# Side-chain replacements in a nanobody against a Lactobacillus crispatus DUF5626 protein

The surface covered by this nanobody was a stretch of β-strands, rich in aromatic side chains and bordered by loops, on a DUF5626 domain-containing protein from Lactobacillus crispatus.

Target sequence: MKRTLILLTSAIMSVSSITLINEKSYPTEVIATTTWKKGMPKRLIGNWRHRPDTLEIRKNSVYVMPDNGAAVSKTKRIISRRIKRNQYQYKVFWREGGSYTGKITIKHTKKGMYAVFEGTSYKKMRN

Starting nanobody (VHH) sequence: DVQLVESGGGLVQPGGSLRLSCAYSGSISRILSMDWYRQAPGKERELVAGIFIGNTNYADSTNYADSVKGRFTISRDSAKNTVYLQMNSLKPEDTAVYYCNAVALLRGALRLYWGQGTQVTVSS

Co-folded model of the target and the binder:
Amino acid sequence: MKRTLILLTSAIMSVSSITLINEKSYPTEVIATTTWKKGMPKRLIGNWRHRPDTLEIRKNSVYVMPDNGAAVSKTKRIISRRIKRNQYQYKVFWREGGSYTGKITIKHTKKGMYAVFEGTSYKKMRN
Amino acid sequence: DVQLVESGGGLVQPGGSLRLSCAYSGSISRILSMDWYRQAPGKERELVAGIFIGNTNYADSTNYADSVKGRFTISRDSAKNTVYLQMNSLKPEDTAVYYCNAVALLRGALRLYWGQGTQVTVSS
Repeated sequence: MKRTLILLTSAIMSVSSITLINEKSYPTEVIATTTWKKGMPKRLIGNWRHRPDTLEIRKNSVYVMPDNGAAVSKTKRIISRRIKRNQYQYKVFWREGGSYTGKITIKHTKKGMYAVFEGTSYKKMRN
Repeated sequence: DVQLVESGGGLVQPGGSLRLSCAYSGSISRILSMDWYRQAPGKERELVAGIFIGNTNYADSTNYADSVKGRFTISRDSAKNTVYLQMNSLKPEDTAVYYCNAVALLRGALRLYWGQGTQVTVSS
């Protein structure tokens, strides 16, 4: 093999990452564990806050709960994989068929660690 | 709840065109994606085309099955709450019931909704 790993990195990937939501593979800078694993990654499990909502991530569920929220239907089948150092895909399956692949991105800031879920940033809560 | 209504199916000759519509209504918190599937008799339901609904942070993005690339186009009109499948250069093997579905974030949960389907028949 004549070429070593292509190491092109772009800070502008934030815009490209948004436009590439539906892509299975990324042309550059993807550090992928391409193997899908059962459930949500341990790093994401927990509660994440964006007032008035709490993003609750568990092994087999993801949902956004408002402060006076009601019970919600739990997702039973989820697989996930890491596609970048701080970016994960998760895939939800429904029994009647169909699936959805979403992304969760981790951001580290001076104010703490955040998860970006469907366009909203949620701050990691202390347990 | 979200309701989906497909329309635009029918009988067309090979090489012809049809435009399918999927209108959504009901308890609309946030539609995240809409997909077209099809199912021919005796076959499994297969993904045809999908659209991930963008927002102020990112544009819509689309994907297609290899068998329809270059012939089918998925699009949406947010003002009409409608997703379209433009089907050009139709072939007999495109004959199927076409279903749309939507994934929504509704009351904090990811939820899937299916339409009832519309028949497309491509025949001489």

Residues are numbered sequentially along each chain, not by an antibody scheme. The target's strands presented V64, Y90, W94, Y100 and F117, while its loops supplied the acidic E96 and E118. All structures and outcomes here reflect computed predictions of the interface, not laboratory measurements. Each round altered the current lead, meaning the best design up to that point, and was judged against it.

1. The first replacement was L32Y in CDR1, where the leucine rested against the target's Y100 and E118. It was predicted to be strongly deleterious, and the starting design remained the current lead. The variant could not be placed reliably on the target, so its contacts were unknown. A tyrosine ring may have been too long and rigid for the space that leucine filled.

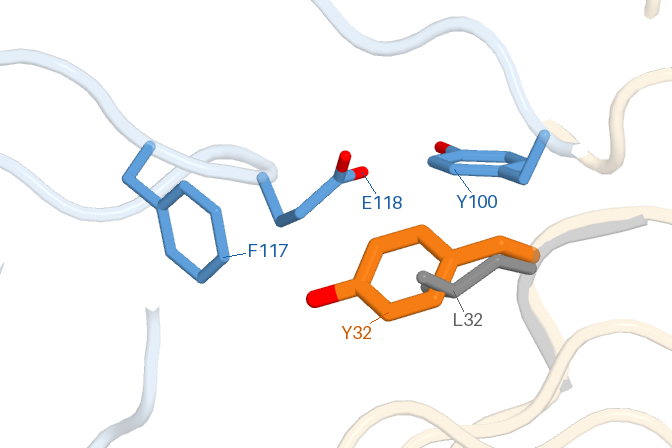
L32Y is overlaid on the earlier pose beside target Y100, F117 and E118, with the old side chain gray, the new one orange and target residues blue. Throughout, dashed lines are the polar contacts of just the one model drawn; a bond that most other predictions lack is treated as absent in the text.

2. In CDR3, R111Y replaced an arginine that only grazed the target's W94. The variant was far inferior by the score and was dropped. No dependable binding arrangement emerged, and the arginine's faint contact did not explain so large a loss. Its charge or its influence on the loop's shape may have mattered.

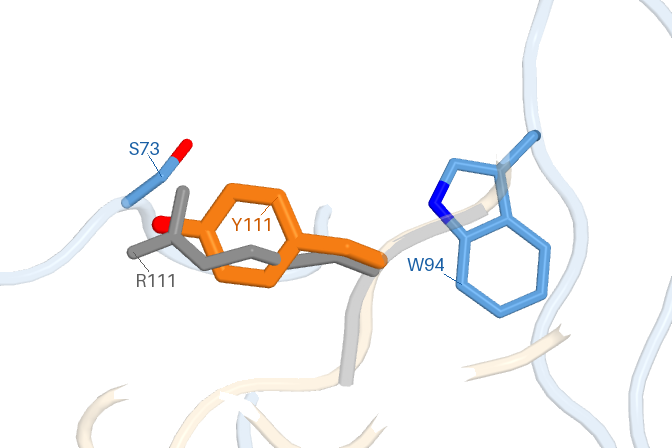
R111Y is overlaid on the earlier pose, near target S73 and W94.

3. This round combined F52A, Y58W and L112W. In CDR2, F52 lay against the target's Y100 and Y58 had no lasting contact, while L112 in CDR3 touched the target's W94 and E96. Together the replacements were predicted to destabilize the complex severely, and none was kept. The nanobody's position became uncertain. Losing the ring beside Y100 or crowding W94 could have been responsible, but the effects could not be separated.

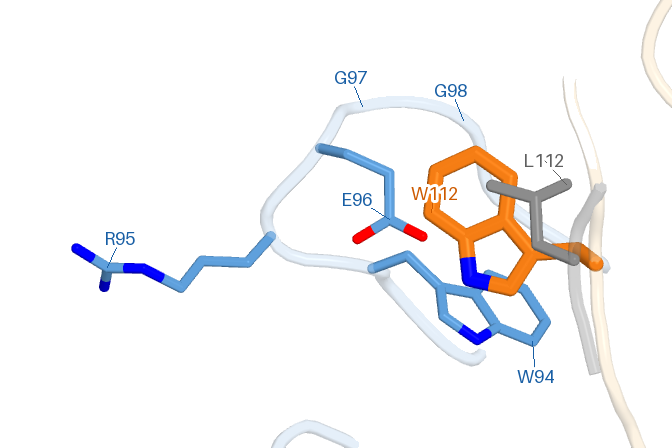
L112W is superimposed on the earlier pose, with target W94 and R95 through G98.

4. G108R put an arginine in place of a CDR3 glycine whose backbone was hydrogen-bonded to that of the target's V64. This was predicted to be very harmful, so the glycine stayed. The variant had no trustworthy placement. Backbone pairing requires a close approach, and glycine, being small and able to adopt unusual angles, probably allowed a fit that arginine could not.

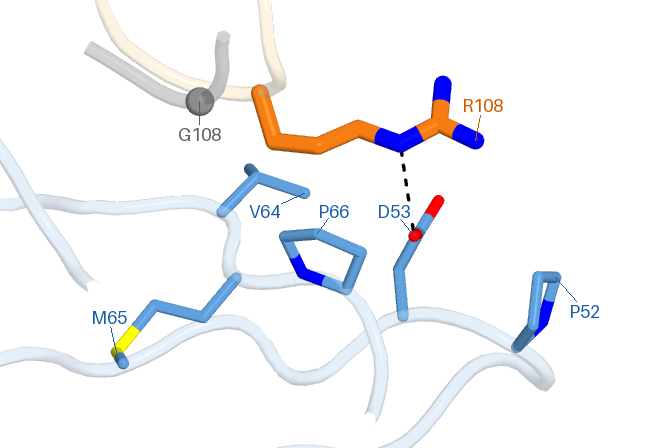
G108R is shown with target P52, D53, V64, M65 and P66.

5. Next door in CDR3, R107Y exchanged an arginine that lightly brushed the target's V64. The predicted effect was neutral, and the current lead was unchanged. The nanobody shifted, and the tyrosine found no consistent partner. At this stage, neither side chain seemed to contribute much to the interface.

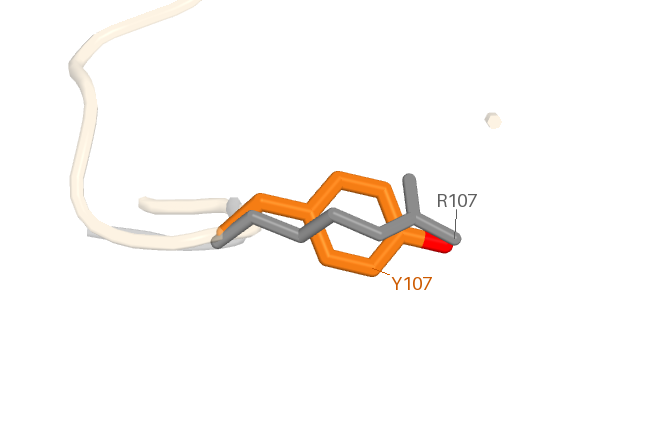
R107Y is shown with no target residue close enough to be drawn.

6. L112Q placed a polar amide where the CDR3 leucine had leaned on the target's W94 and E96. The variant was superior by the score and became the current lead. Q112 still lay against W94 and added a hydrogen bond to the backbone of the target's G97. The pose adjusted, and framework residue W114 lost its contact with G97. Glutamine probably suited this spot because its methylene groups could cover the ring while its tip reached a polar partner.

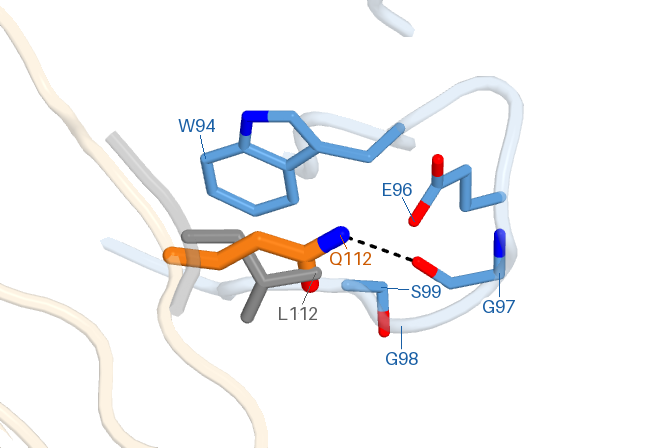
L112Q is shown with target W94, E96, G97, G98 and S99.

7. At the same position, Q112V substituted valine for the glutamine that touched the target's W94 and bonded to G97. A large destabilization of the complex was predicted, and Q112 was retained. The nanobody was modelled in a different pose, with V112 against the target's Y63, M65 and V72 and its backbone paired with V64. Valine, shorter than leucine or glutamine and branched near the backbone, may have been unable to support the arrangement at W94. New contacts alone were thus no sign of progress.

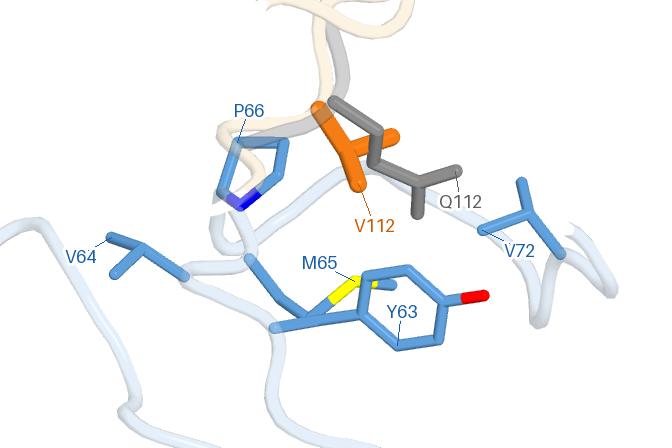
Q112V is shown with the old binder laid onto the new pose, beside target Y63, V64, M65, P66 and V72.

8. R30M removed a charge from CDR1, where the arginine had lain along the target's E118 and hydrogen-bonded to its backbone. The replacement was predicted to be beneficial and joined Q112 in the current lead. The pose shifted, leaving M30 without a persistent target contact. The contacts did not account for the gain, although releasing the arginine may have let the rest of the interface settle better.

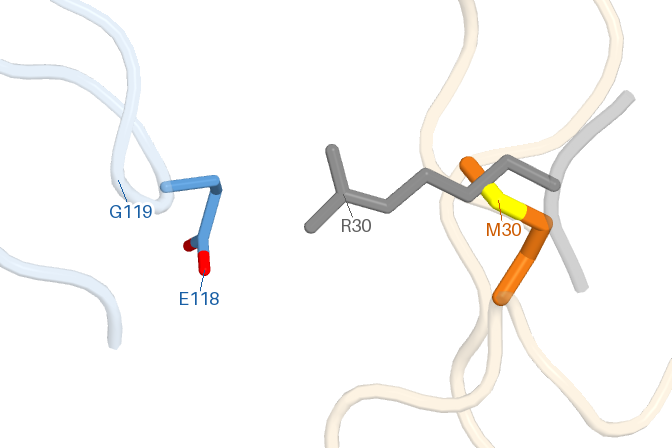
R30M is shown near target E118 and G119.

9. Also in CDR1, S33A took the hydroxyl off a serine that sat against the target's Y100. By the score, the result was far inferior, and the serine was kept. No reliable pose was found. The serine had shown no hydrogen bond to the target, so one possibility is that its hydroxyl helped to organize the nanobody's own loops.

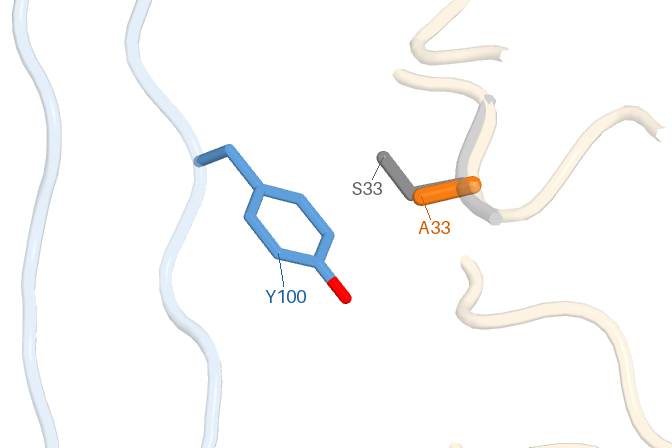
S33A is overlaid on the earlier pose next to target Y100.

10. F52K and N55L in CDR2 were made together with A109G in CDR3. Beforehand, F52 touched the target's Y100 and T101, N55 had no regular partner, and A109 met the target's Y63. The set was predicted to be helpful, and all three were carried forward. K52 stayed against Y100 and hydrogen-bonded to the backbone of T101, L55 reached the target's L5, and G109 only skimmed the target's V64. As the pose shifted, the nanobody's L105 gained contact with E118, and its R107 met P66 and hydrogen-bonded to N68. Lysine's long stem and polar tip may have helped, as may a more flexible CDR3, but this round could not assign the credit.

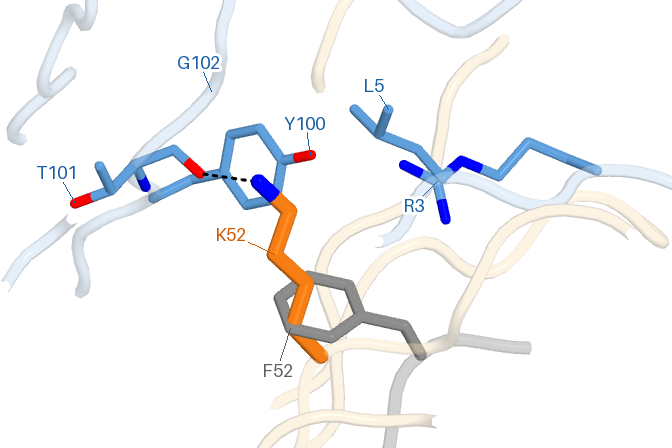
F52K is shown with target R3, L5, Y100, T101 and G102.

11. L110E introduced a carboxylate where the CDR3 leucine nestled against the target's W94 and Y100. It was predicted to be highly deleterious and was discarded. The variant had no well-defined position on the target. Burying a negative charge against aromatic rings would mean shedding water without gaining a compensating partner, a likely reason for the loss.

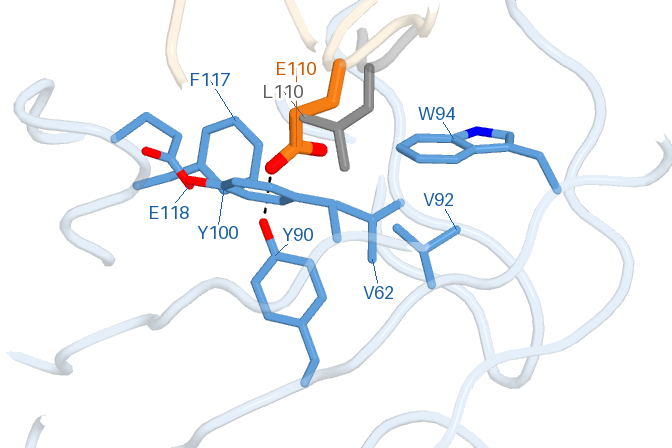
L110E is shown among target V62, Y90, V92, W94, Y100, F117 and E118.

12. L32I and S33F in CDR1 were combined with N57L in CDR2. Both L32 and S33 touched the target's Y100, L32 also touched E118, and N57 made no stable contact. The combination was predicted to destabilize the complex greatly, so the current lead stood. No convincing pose remained from which to read contacts. No single replacement could be blamed, though rounds 1 and 9 had already suggested that positions 32 and 33 were sensitive.

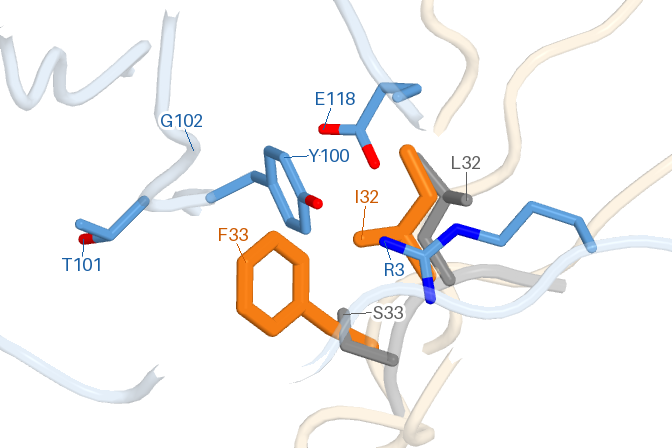
L32I and S33F are superimposed on the earlier pose, with target R3, Y100, T101, G102 and E118.

13. L55N restored the original CDR2 asparagine in place of the leucine that touched the target's L5. The reversal was predicted to be harmless but offered no advantage, so the current lead kept L55. The asparagine made no lasting contact. The contact with L5 therefore appeared dispensable, and the gain in round 10 more likely came from F52K, A109G or both.

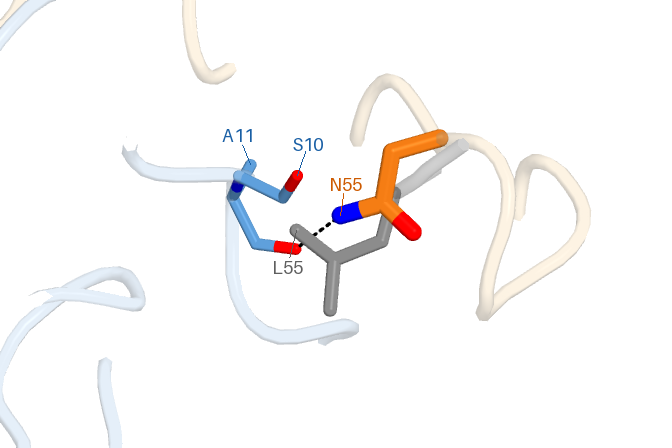
L55N is shown with the old binder laid onto the new pose, near target S10 and A11.

14. T56S trimmed a methyl group from a CDR2 threonine with no regular target contact. The variant was neither superior nor inferior by the score, and T56 remained. Although the pose moved, the serine also found no partner, which suggested that the methyl group mattered little.

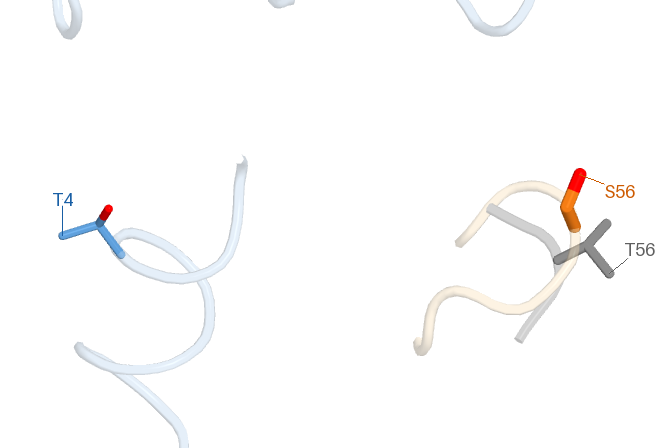
T56S is shown with target T4.

15. G54D added an acidic side chain at a CDR2 glycine that had no consistent contact with the target. This was predicted to be neutral and was not adopted. The nanobody shifted, but the aspartate did not engage the target. Unlike G108, this glycine apparently had room for a side chain.

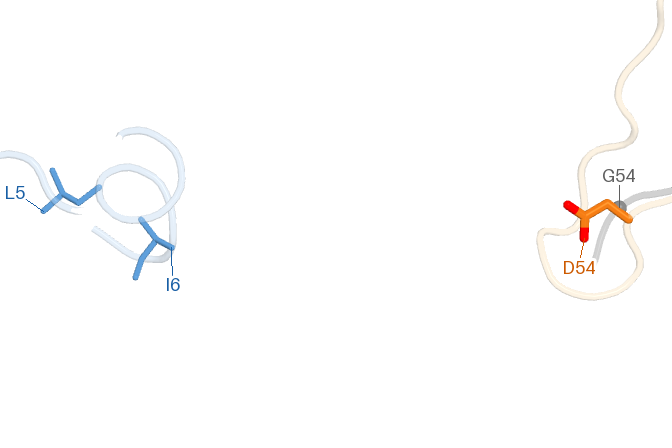
G54D is shown near target L5 and I6.

The best design overall was the one from round 10, carrying R30M, F52K, N55L, A109G and L112Q. It was far superior to the starting nanobody by the score, and its interface was predicted with confidence.

Final nanobody sequence: DVQLVESGGGLVQPGGSLRLSCAYSGSISMILSMDWYRQAPGKERELVAGIKIGLTNYADSTNYADSVKGRFTISRDSAKNTVYLQMNSLKPEDTAVYYCNAVALLRGGLRQYWGQGTQVTVSS

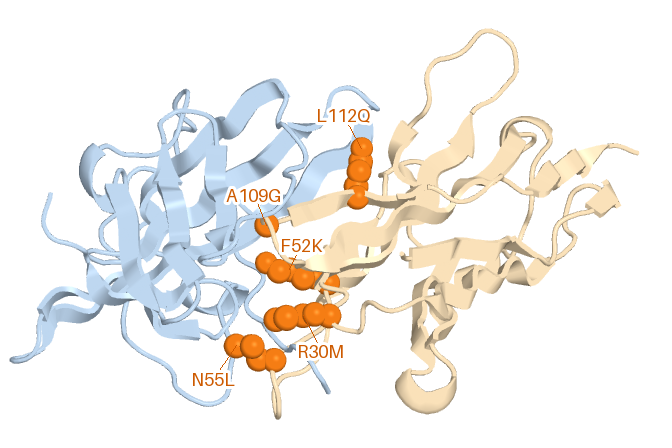
The whole final complex is shown with the target pale blue, the binder pale orange and the side chains that differ from the start as orange spheres.

Some contacts in the final model differed from those in earlier rounds. The nanobody's Q112 hydrogen-bonded to the target's E96, W114 again touched G97, and M30 reached R3. Its R107 also bonded to the backbone of the target's G69, while R111 lay against S73 and bonded to the backbone of A71.

Overall, the predictions favored a binder that covered the target's W94, Y100 and F117 with aliphatic side chains, here L32, V103, L105 and L110, and kept a serine at position 33 beside Y100. At the edges of this patch they favored long side chains able to rest on a ring and form a hydrogen bond: glutamine at 112 and, less certainly, lysine at 52, whose effect was never separated from that of glycine at 109. They also favored keeping glycine at 108 for backbone pairing with the target's V64, and arginine at 111. Methionine was preferred to arginine at 30, while positions 54 to 56 were indifferent to the replacements tried. The changes to avoid, by these predictions, were a negative charge at 110, tyrosine at 32 or 111, loss of the serine at 33, a bulky residue at 108 and valine at 112.